Tuning a minibinder against Early nodulin-like protein 8

The target was Early nodulin-like protein 8 from Arabidopsis thaliana.

Target sequence: QEIGKVSSTLYKVGDLDAWGIPIDAKVYSKWPKSHSFKIGDSLLFLYPPSEDSLIQVTPSNFKSCNTKDPILYMNDGNSLFNLTQNGTLYFTSANPGHCTKYQKLLVSVGTYSAEAEALSPSSAADAPSYQNAFGSIPLSQKS

Starting binder sequence: SLEERVKRFFKIMLDQILFIGEKEKGNPPKALEKSKKIFAIFAEDVLKEVGGKFPKYIEAFQELNEALLKDDLEGVLKLAEKFKNQ

In silico complex, binder last:
């Protein structure tokens, strides 16, 4: 068996809360605390593309909720961000009022001592293959 | 509440499916491919977090799944519009 490949994790930002103005102001401050982010992991932001967006901003603009001139802008509703360098990343929405309503996420990426090279894919992470996932749900048999 | 989170989560998926349909309107096979991937991502979290607690949403997921398995893009988009307005 080939050894040296480091497992990478795809994190769905916010879990069931997804990406949006959070119901609880602490959603995005608490969510990252339950995870240990490393190079090679990916973040998947799920949001309604008709009414939200994803931007990466500087630390000062994150603090001030200044959404002009973002480092990165995405609006496809299922935005994948690959973690390729150690450091701190700052995300929010470009949509008016979303940042001040706590749709803002700070992610700290640390280095792990790994057996493998720190190779990070620059493309979107492979979504799980789907054909049978929902057809296997026992509840589909009750209707 | 958990039900409100599930409802919101479900509606995000519907918005993405409709967005895909519009962006790929000239390419139904690509629209179906992307819609199946989006559906799988959302269904995974619903199954994991919800189990069988909210039959209304599970039934809606089943209807969408059936249309997707039949490669019925028109049916998928009609269901997404219907459920988004509920």

All structures and outcomes described here were predicted by a model, and none was verified by measurement.

1. The first mutant was Gln16Asn/Phe19Asn/Phe42Met. Gln16 had hydrogen-bonded to target Asn78 and the backbone of Tyr47 and Gly77, while Phe19 and Phe42 rested on target Pro49 and Leu46, respectively. By the model's reckoning, this mutant bound more strongly than the starting design, and it became the baseline. The new residues kept those contacts, and a shifted pose brought binder Ile12 against target Leu46. Smaller side chains may have allowed a closer fit.

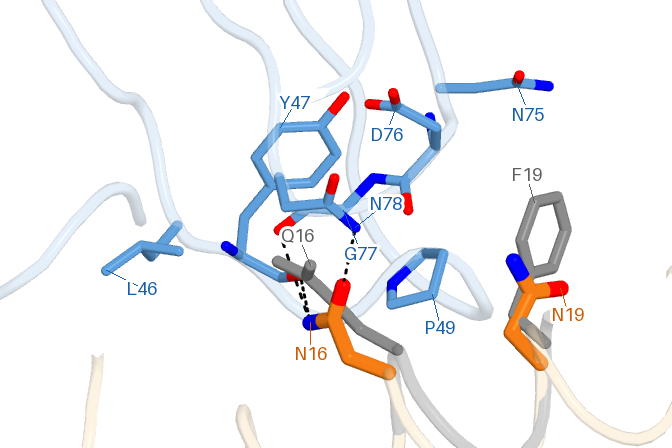
Gln16Asn/Phe19Asn near target Tyr47, Pro49, Gly77 and Asn78, with old side chains gray, new ones orange and target residues blue. Throughout, dashed lines are the polar contacts of just the one model drawn; the text follows the consensus of the predictions, so the two can differ.

2. Asn19Leu/Ile38Leu changed residues lying against target Pro49 (position 19) and Asn78 and Ala125 (position 38). Given these mutations, the binder was expected to bind far worse, so the baseline stayed. Leu19 still met target Pro49, but Leu38 only grazed target Leu46 and Asn78. Binder Asp15 also lost its hydrogen bonds to target Ser50, which may have contributed.

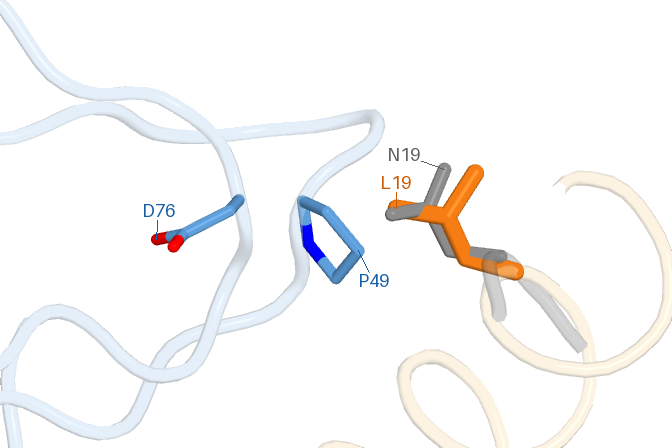
Asn19Leu beside target Pro49 and Asp76.

3. Phe9Ile/Asn16Gln replaced the ring touching target Leu16 and Ala18 and lengthened the amide bonded to target Tyr47, Gly77 and Asn78. The pair was worth a look because it greatly impaired predicted binding; it was dropped. Ile9 reached only target Leu16, and Gln16 kept the hydrogen bonds but no longer nestled against target Gly77. A looser fit at either site could be responsible.

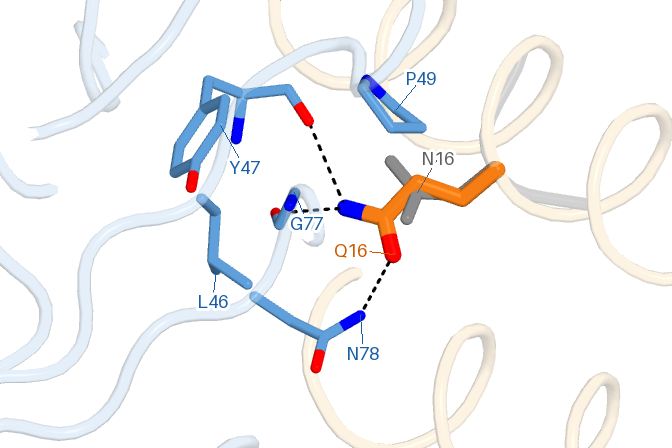
Asn16Gln near target Tyr47, Gly77 and Asn78, with the old binder laid onto the new pose.

4. Phe39Tyr/Phe61Trp altered rings that both touched target Phe134, with Phe61 also meeting target Leu139. For this mutant, computed binding was steady, and the baseline stood. Tyr39 lay against target Leu139 and hydrogen-bonded to Gln141, which binder Trp61 just brushed. Contacts near the target's C-terminal end seemed to have been traded evenly.

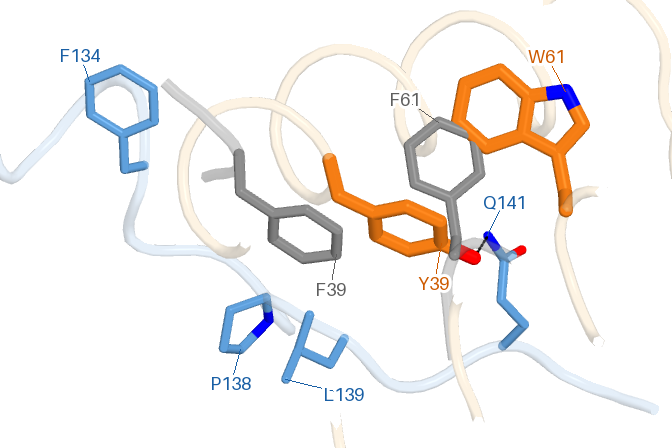
Phe39Tyr/Phe61Trp with target Phe134, Leu139 and Gln141.

5. Phe9Tyr/Asp45Glu modified the ring on target Leu16 and Ala18 and the acid salt-bridged to target Lys12. The model judged this mutant a slightly stronger binder, making it the baseline. Tyr9 preserved the ring's contacts, while Glu45 kept the bridge and also touched target Asp15, despite their like charges. The extra reach may have helped, although neither mutation was tried alone.

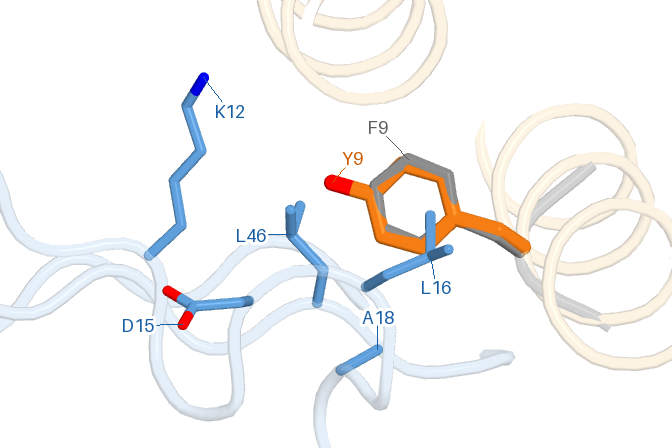
Phe9Tyr among target Leu16, Ala18 and Leu46.

6. Next came Arg5Lys/Met13Leu/Glu49His. Arg5 and Glu49 had touched target Leu16, Arg5 also forming a salt bridge to target Asp17, whereas Met13 had no lasting contact. With these mutations, the binder was predicted to bind much as before, and they were not kept. Lys5 retained the bridge and His49 still met target Leu16, so the replacements probably did equivalent jobs.

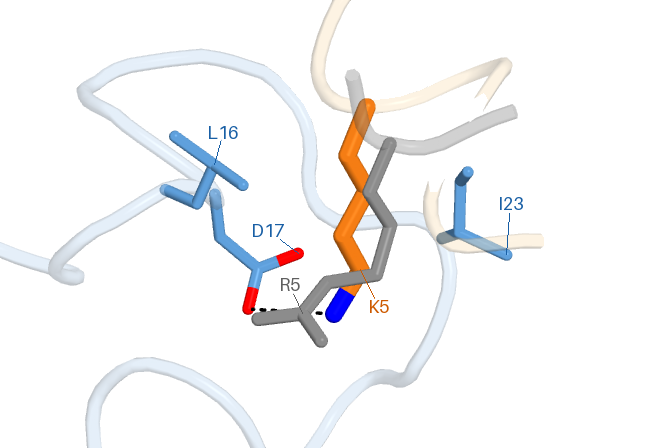
Arg5Lys near target Leu16, Asp17 and Ile23.

7. Asn16Leu/Asn19Phe/Leu47Lys changed the amide bonded to target Tyr47, Gly77 and Asn78, the amide on target Pro49, and a leucine touching target Ile137 and Pro138. The mutant was of interest because it hardly moved predicted binding; the baseline remained. Binder Leu16 lay on target Pro49 and Gly77 without hydrogen bonds, Phe19 spanned target Pro49 and Asp76, and Lys47 disengaged. Added nonpolar contact may have offset the losses.

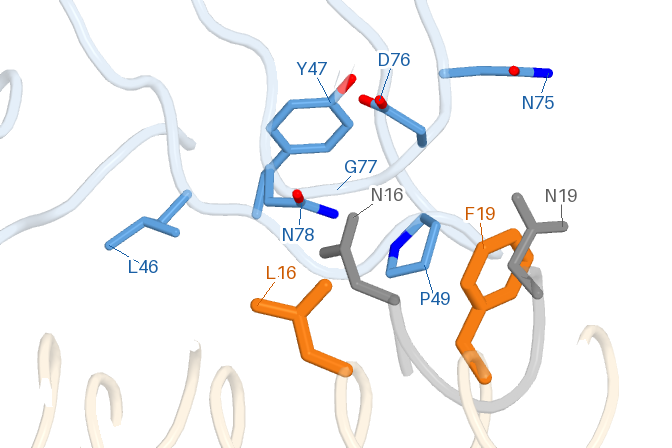
Asn16Leu/Asn19Phe beside target Pro49, Asp76 and Gly77.

8. In Arg5Lys/Ile38Leu/Glu63Gln, the arginine had engaged target Leu16 and Asp17, the isoleucine target Asn78, and the glutamate no regular partner. Modelled binding was about level, and the mutant was set aside. Lys5 again held the salt bridge, while Leu38 skimmed target Leu46, Asn78 and Tyr130. Leucine thus seemed tolerable at 38, suggesting that mutant 2 suffered from Asn19Leu or from the combination.

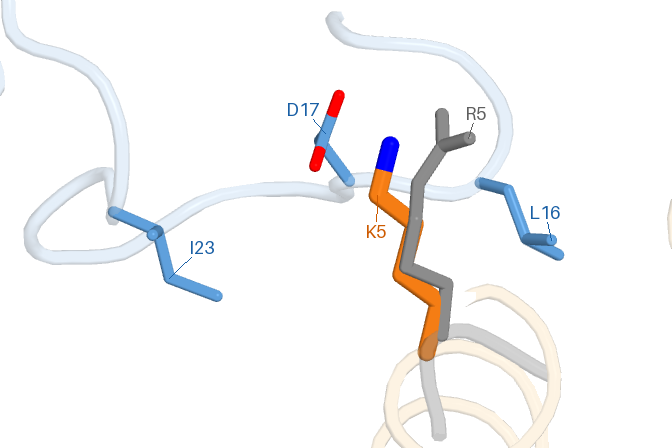
Arg5Lys with target Leu16, Asp17 and Ile23.

9. Asp15Gln/Asn19Tyr followed. Binder Asp15 had touched target Pro48 and Pro49 and hydrogen-bonded to Ser50, while Asn19 met target Pro49. By the model's estimate, this was a slightly stronger binder, and it became the baseline. Gln15 stayed on target Pro48 and hydrogen-bonded to Glu51, and Tyr19 covered target Pro49 and Asp76. A neutral amide plausibly suited the acidic neighbor, and aromatic rings often sit well on proline.

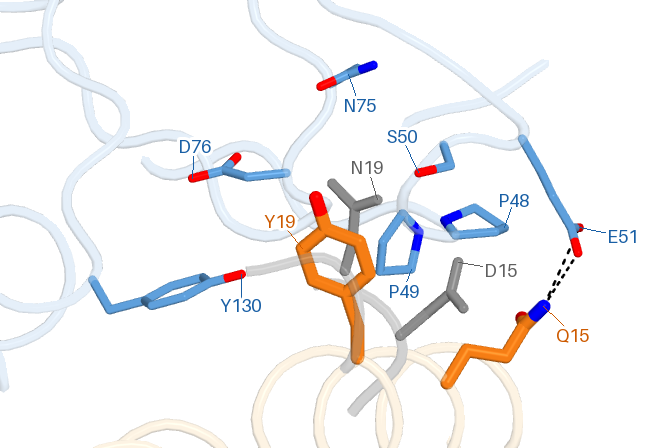
Asp15Gln/Asn19Tyr near target Pro48, Pro49, Glu51 and Asp76.

10. Lys37Trp/Ile38Tyr/Leu69Ser replaced a lysine on target Phe134, an isoleucine on target Asn78 and a leucine without stable target contact. Given these mutations, the binder was expected to bind much worse, and they were discarded. In a shifted pose, Trp37 reached target Leu10 and Pro128, Tyr38 target Leu46 and Asn78, and Ser69 target Phe134. These contacts did not explain the loss; perhaps the bulky rings disturbed docking or serine weakened the binder's fold.

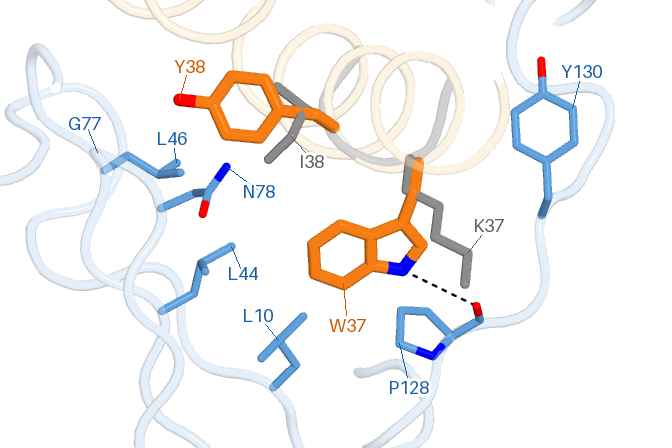
Lys37Trp/Ile38Tyr near target Leu10, Leu46, Asn78 and Pro128, with the old binder overlaid on the new pose.

11. Arg5Gln/Asn16Arg/Ile41Tyr altered the salt-bridge partner of target Asp17, the amide bonded to the target backbone, and an isoleucine against target Lys12 and Leu44. It merited attention because it sharply reduced predicted binding; the baseline held. Gln5 hydrogen-bonded to target Asp17 without a bridge, Arg16 lacked the backbone bonds, and Tyr41 added target Leu139. Binder Ile12 left target Leu46 and Tyr47, suggesting that the larger side chains displaced the first helix.

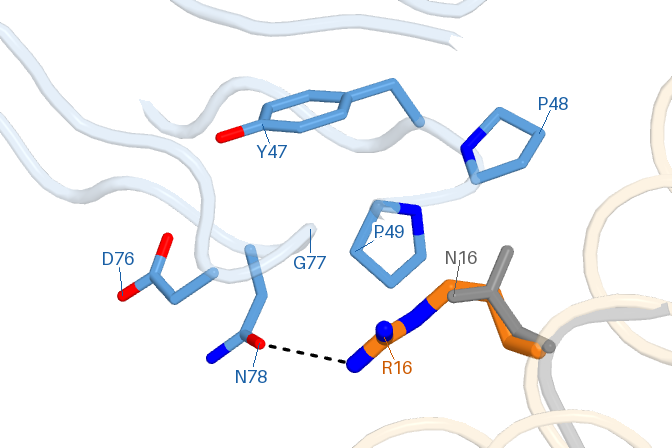
Asn16Arg near target Tyr47, Pro49, Gly77 and Asn78, with the old binder overlaid on the new pose.

12. Before Gln15Asp/Asn16Gln/Lys30Tyr, Gln15 had bonded to target Glu51, Asn16 had sat against target Pro49 and Gly77, and Lys30 had no consistent target contact. For this mutant, computed binding was lower, and it was rejected. Binder Asp15 regained target Ser50 but lay near the like-charged Glu51, Gln16 lost target Pro49, and Tyr30 stayed unengaged. Binder Ile12 and Met42 both left target Leu46, so repulsion and poorer seating were plausible causes.

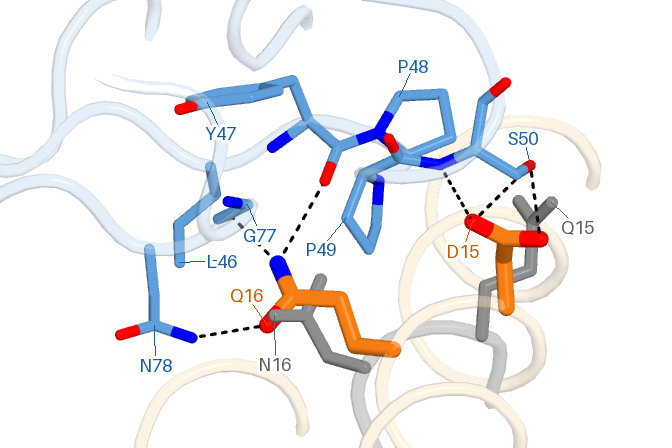
Gln15Asp/Asn16Gln beside target Pro48, Ser50, Gly77 and Asn78.

13. Lys34Glu/Leu69Glu put acids at positions with no persistent target contact. The model rated this mutant about as good a binder as the baseline, which stayed. Glu69 touched target Ser140, and binder Glu44 lost its bridge to target Lys12. New contacts with target Phe134 and Ile137 may have compensated.

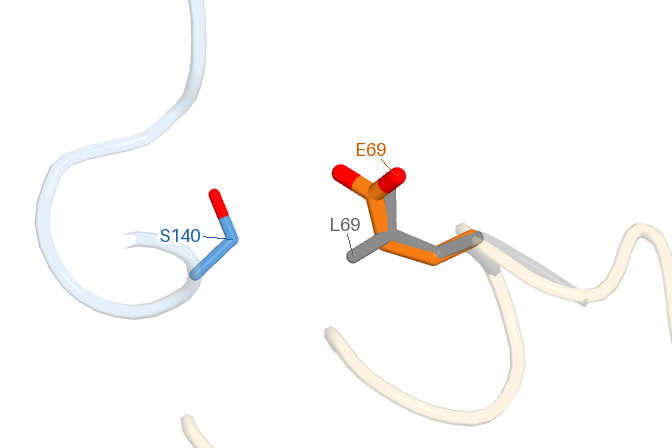
Leu69Glu beside target Ser140, with the old binder laid onto the new pose.

14. Gln15Asp/Tyr19Asn/Lys34Glu replaced the partner of target Glu51, the ring over target Pro49 and Asp76, and the unengaged lysine. So changed, the binder was predicted to bind slightly worse, and the mutant was dropped. Binder Asp15 again faced the negative charge of target Glu51, Asn19 missed target Asp76, and Glu34 hydrogen-bonded to target Asn132. The decline probably reflected the undoing of mutant 9.

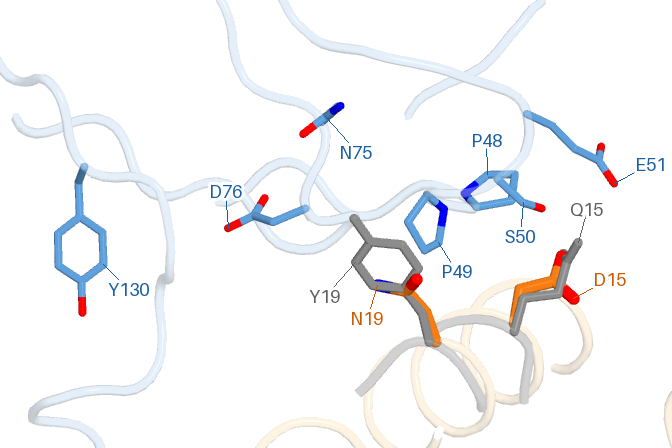
Gln15Asp/Tyr19Asn near target Pro48, Pro49, Glu51 and Asp76.

15. Arg8Ile/Glu45Lys changed an arginine bonded to the backbone of target Asp17 and the acid bridged to target Lys12. The pair was instructive because it left predicted binding about unchanged; it was not adopted. Ile8 made no lasting contact, while Lys45 formed a salt bridge with target Asp15. With opposite target charges side by side, position 45 could apparently pair with either.

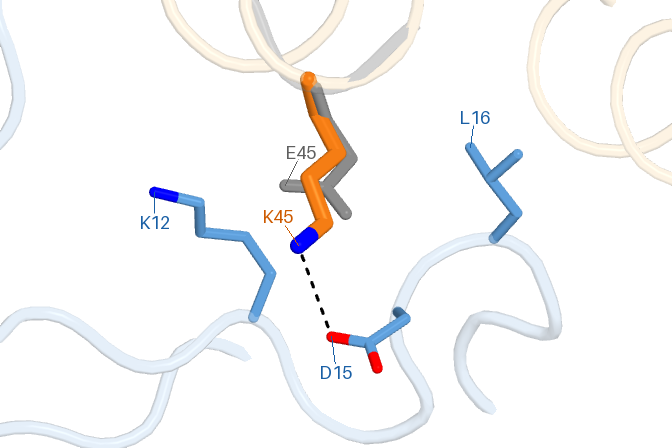
Glu45Lys near target Lys12 and Asp15, with the old binder overlaid on the new pose.

The best design was mutant 9, carrying Phe9Tyr/Asp15Gln/Gln16Asn/Phe19Tyr/Phe42Met/Asp45Glu. It was predicted to bind far better than the starting design, with a confidently modelled interface.

Final binder sequence: SLEERVKRYFKIMLQNILYIGEKEKGNPPKALEKSKKIFAIMAEEVLKEVGGKFPKYIEAFQELNEALLKDDLEGVLKLAEKFKNQ

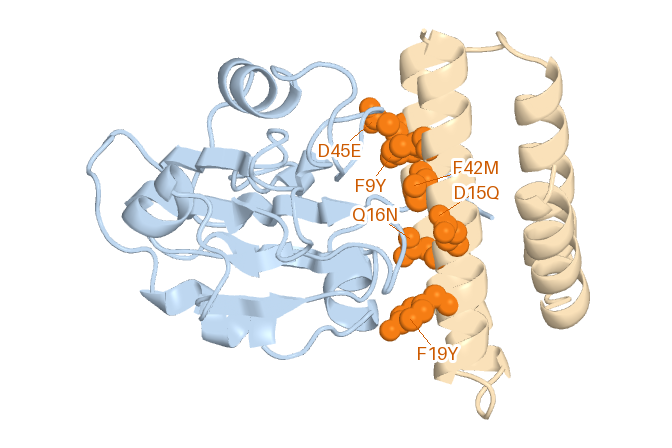
The final complex, with the target pale blue, the binder pale orange and side chains that differ from the start as orange spheres.

Because mutations always came in groups, the preferences at single positions remain inferences. On the binder's first helix, the predictions favored a positive residue at 5 for target Asp17, an aromatic ring at 9 over target Leu16 and Ala18, and Ile12 seated on target Leu46, Tyr47 and Pro48. They also favored neutral Gln15 beside target Glu51, compact Asn16 bonding to target Tyr47, Gly77 and Asn78, and Tyr19 across target Pro49 and Asp76. On the second helix, they favored nonpolar Ile41 and Met42 against target Leu44 and Leu46, and a long charged side chain at 45 for target Lys12 or Asp15. They disfavored combinations that put glutamine or arginine at binder position 16, isoleucine at 9, leucine at 19 or bulky rings at 37, 38 or 41, as well as those that restored an acid at 15.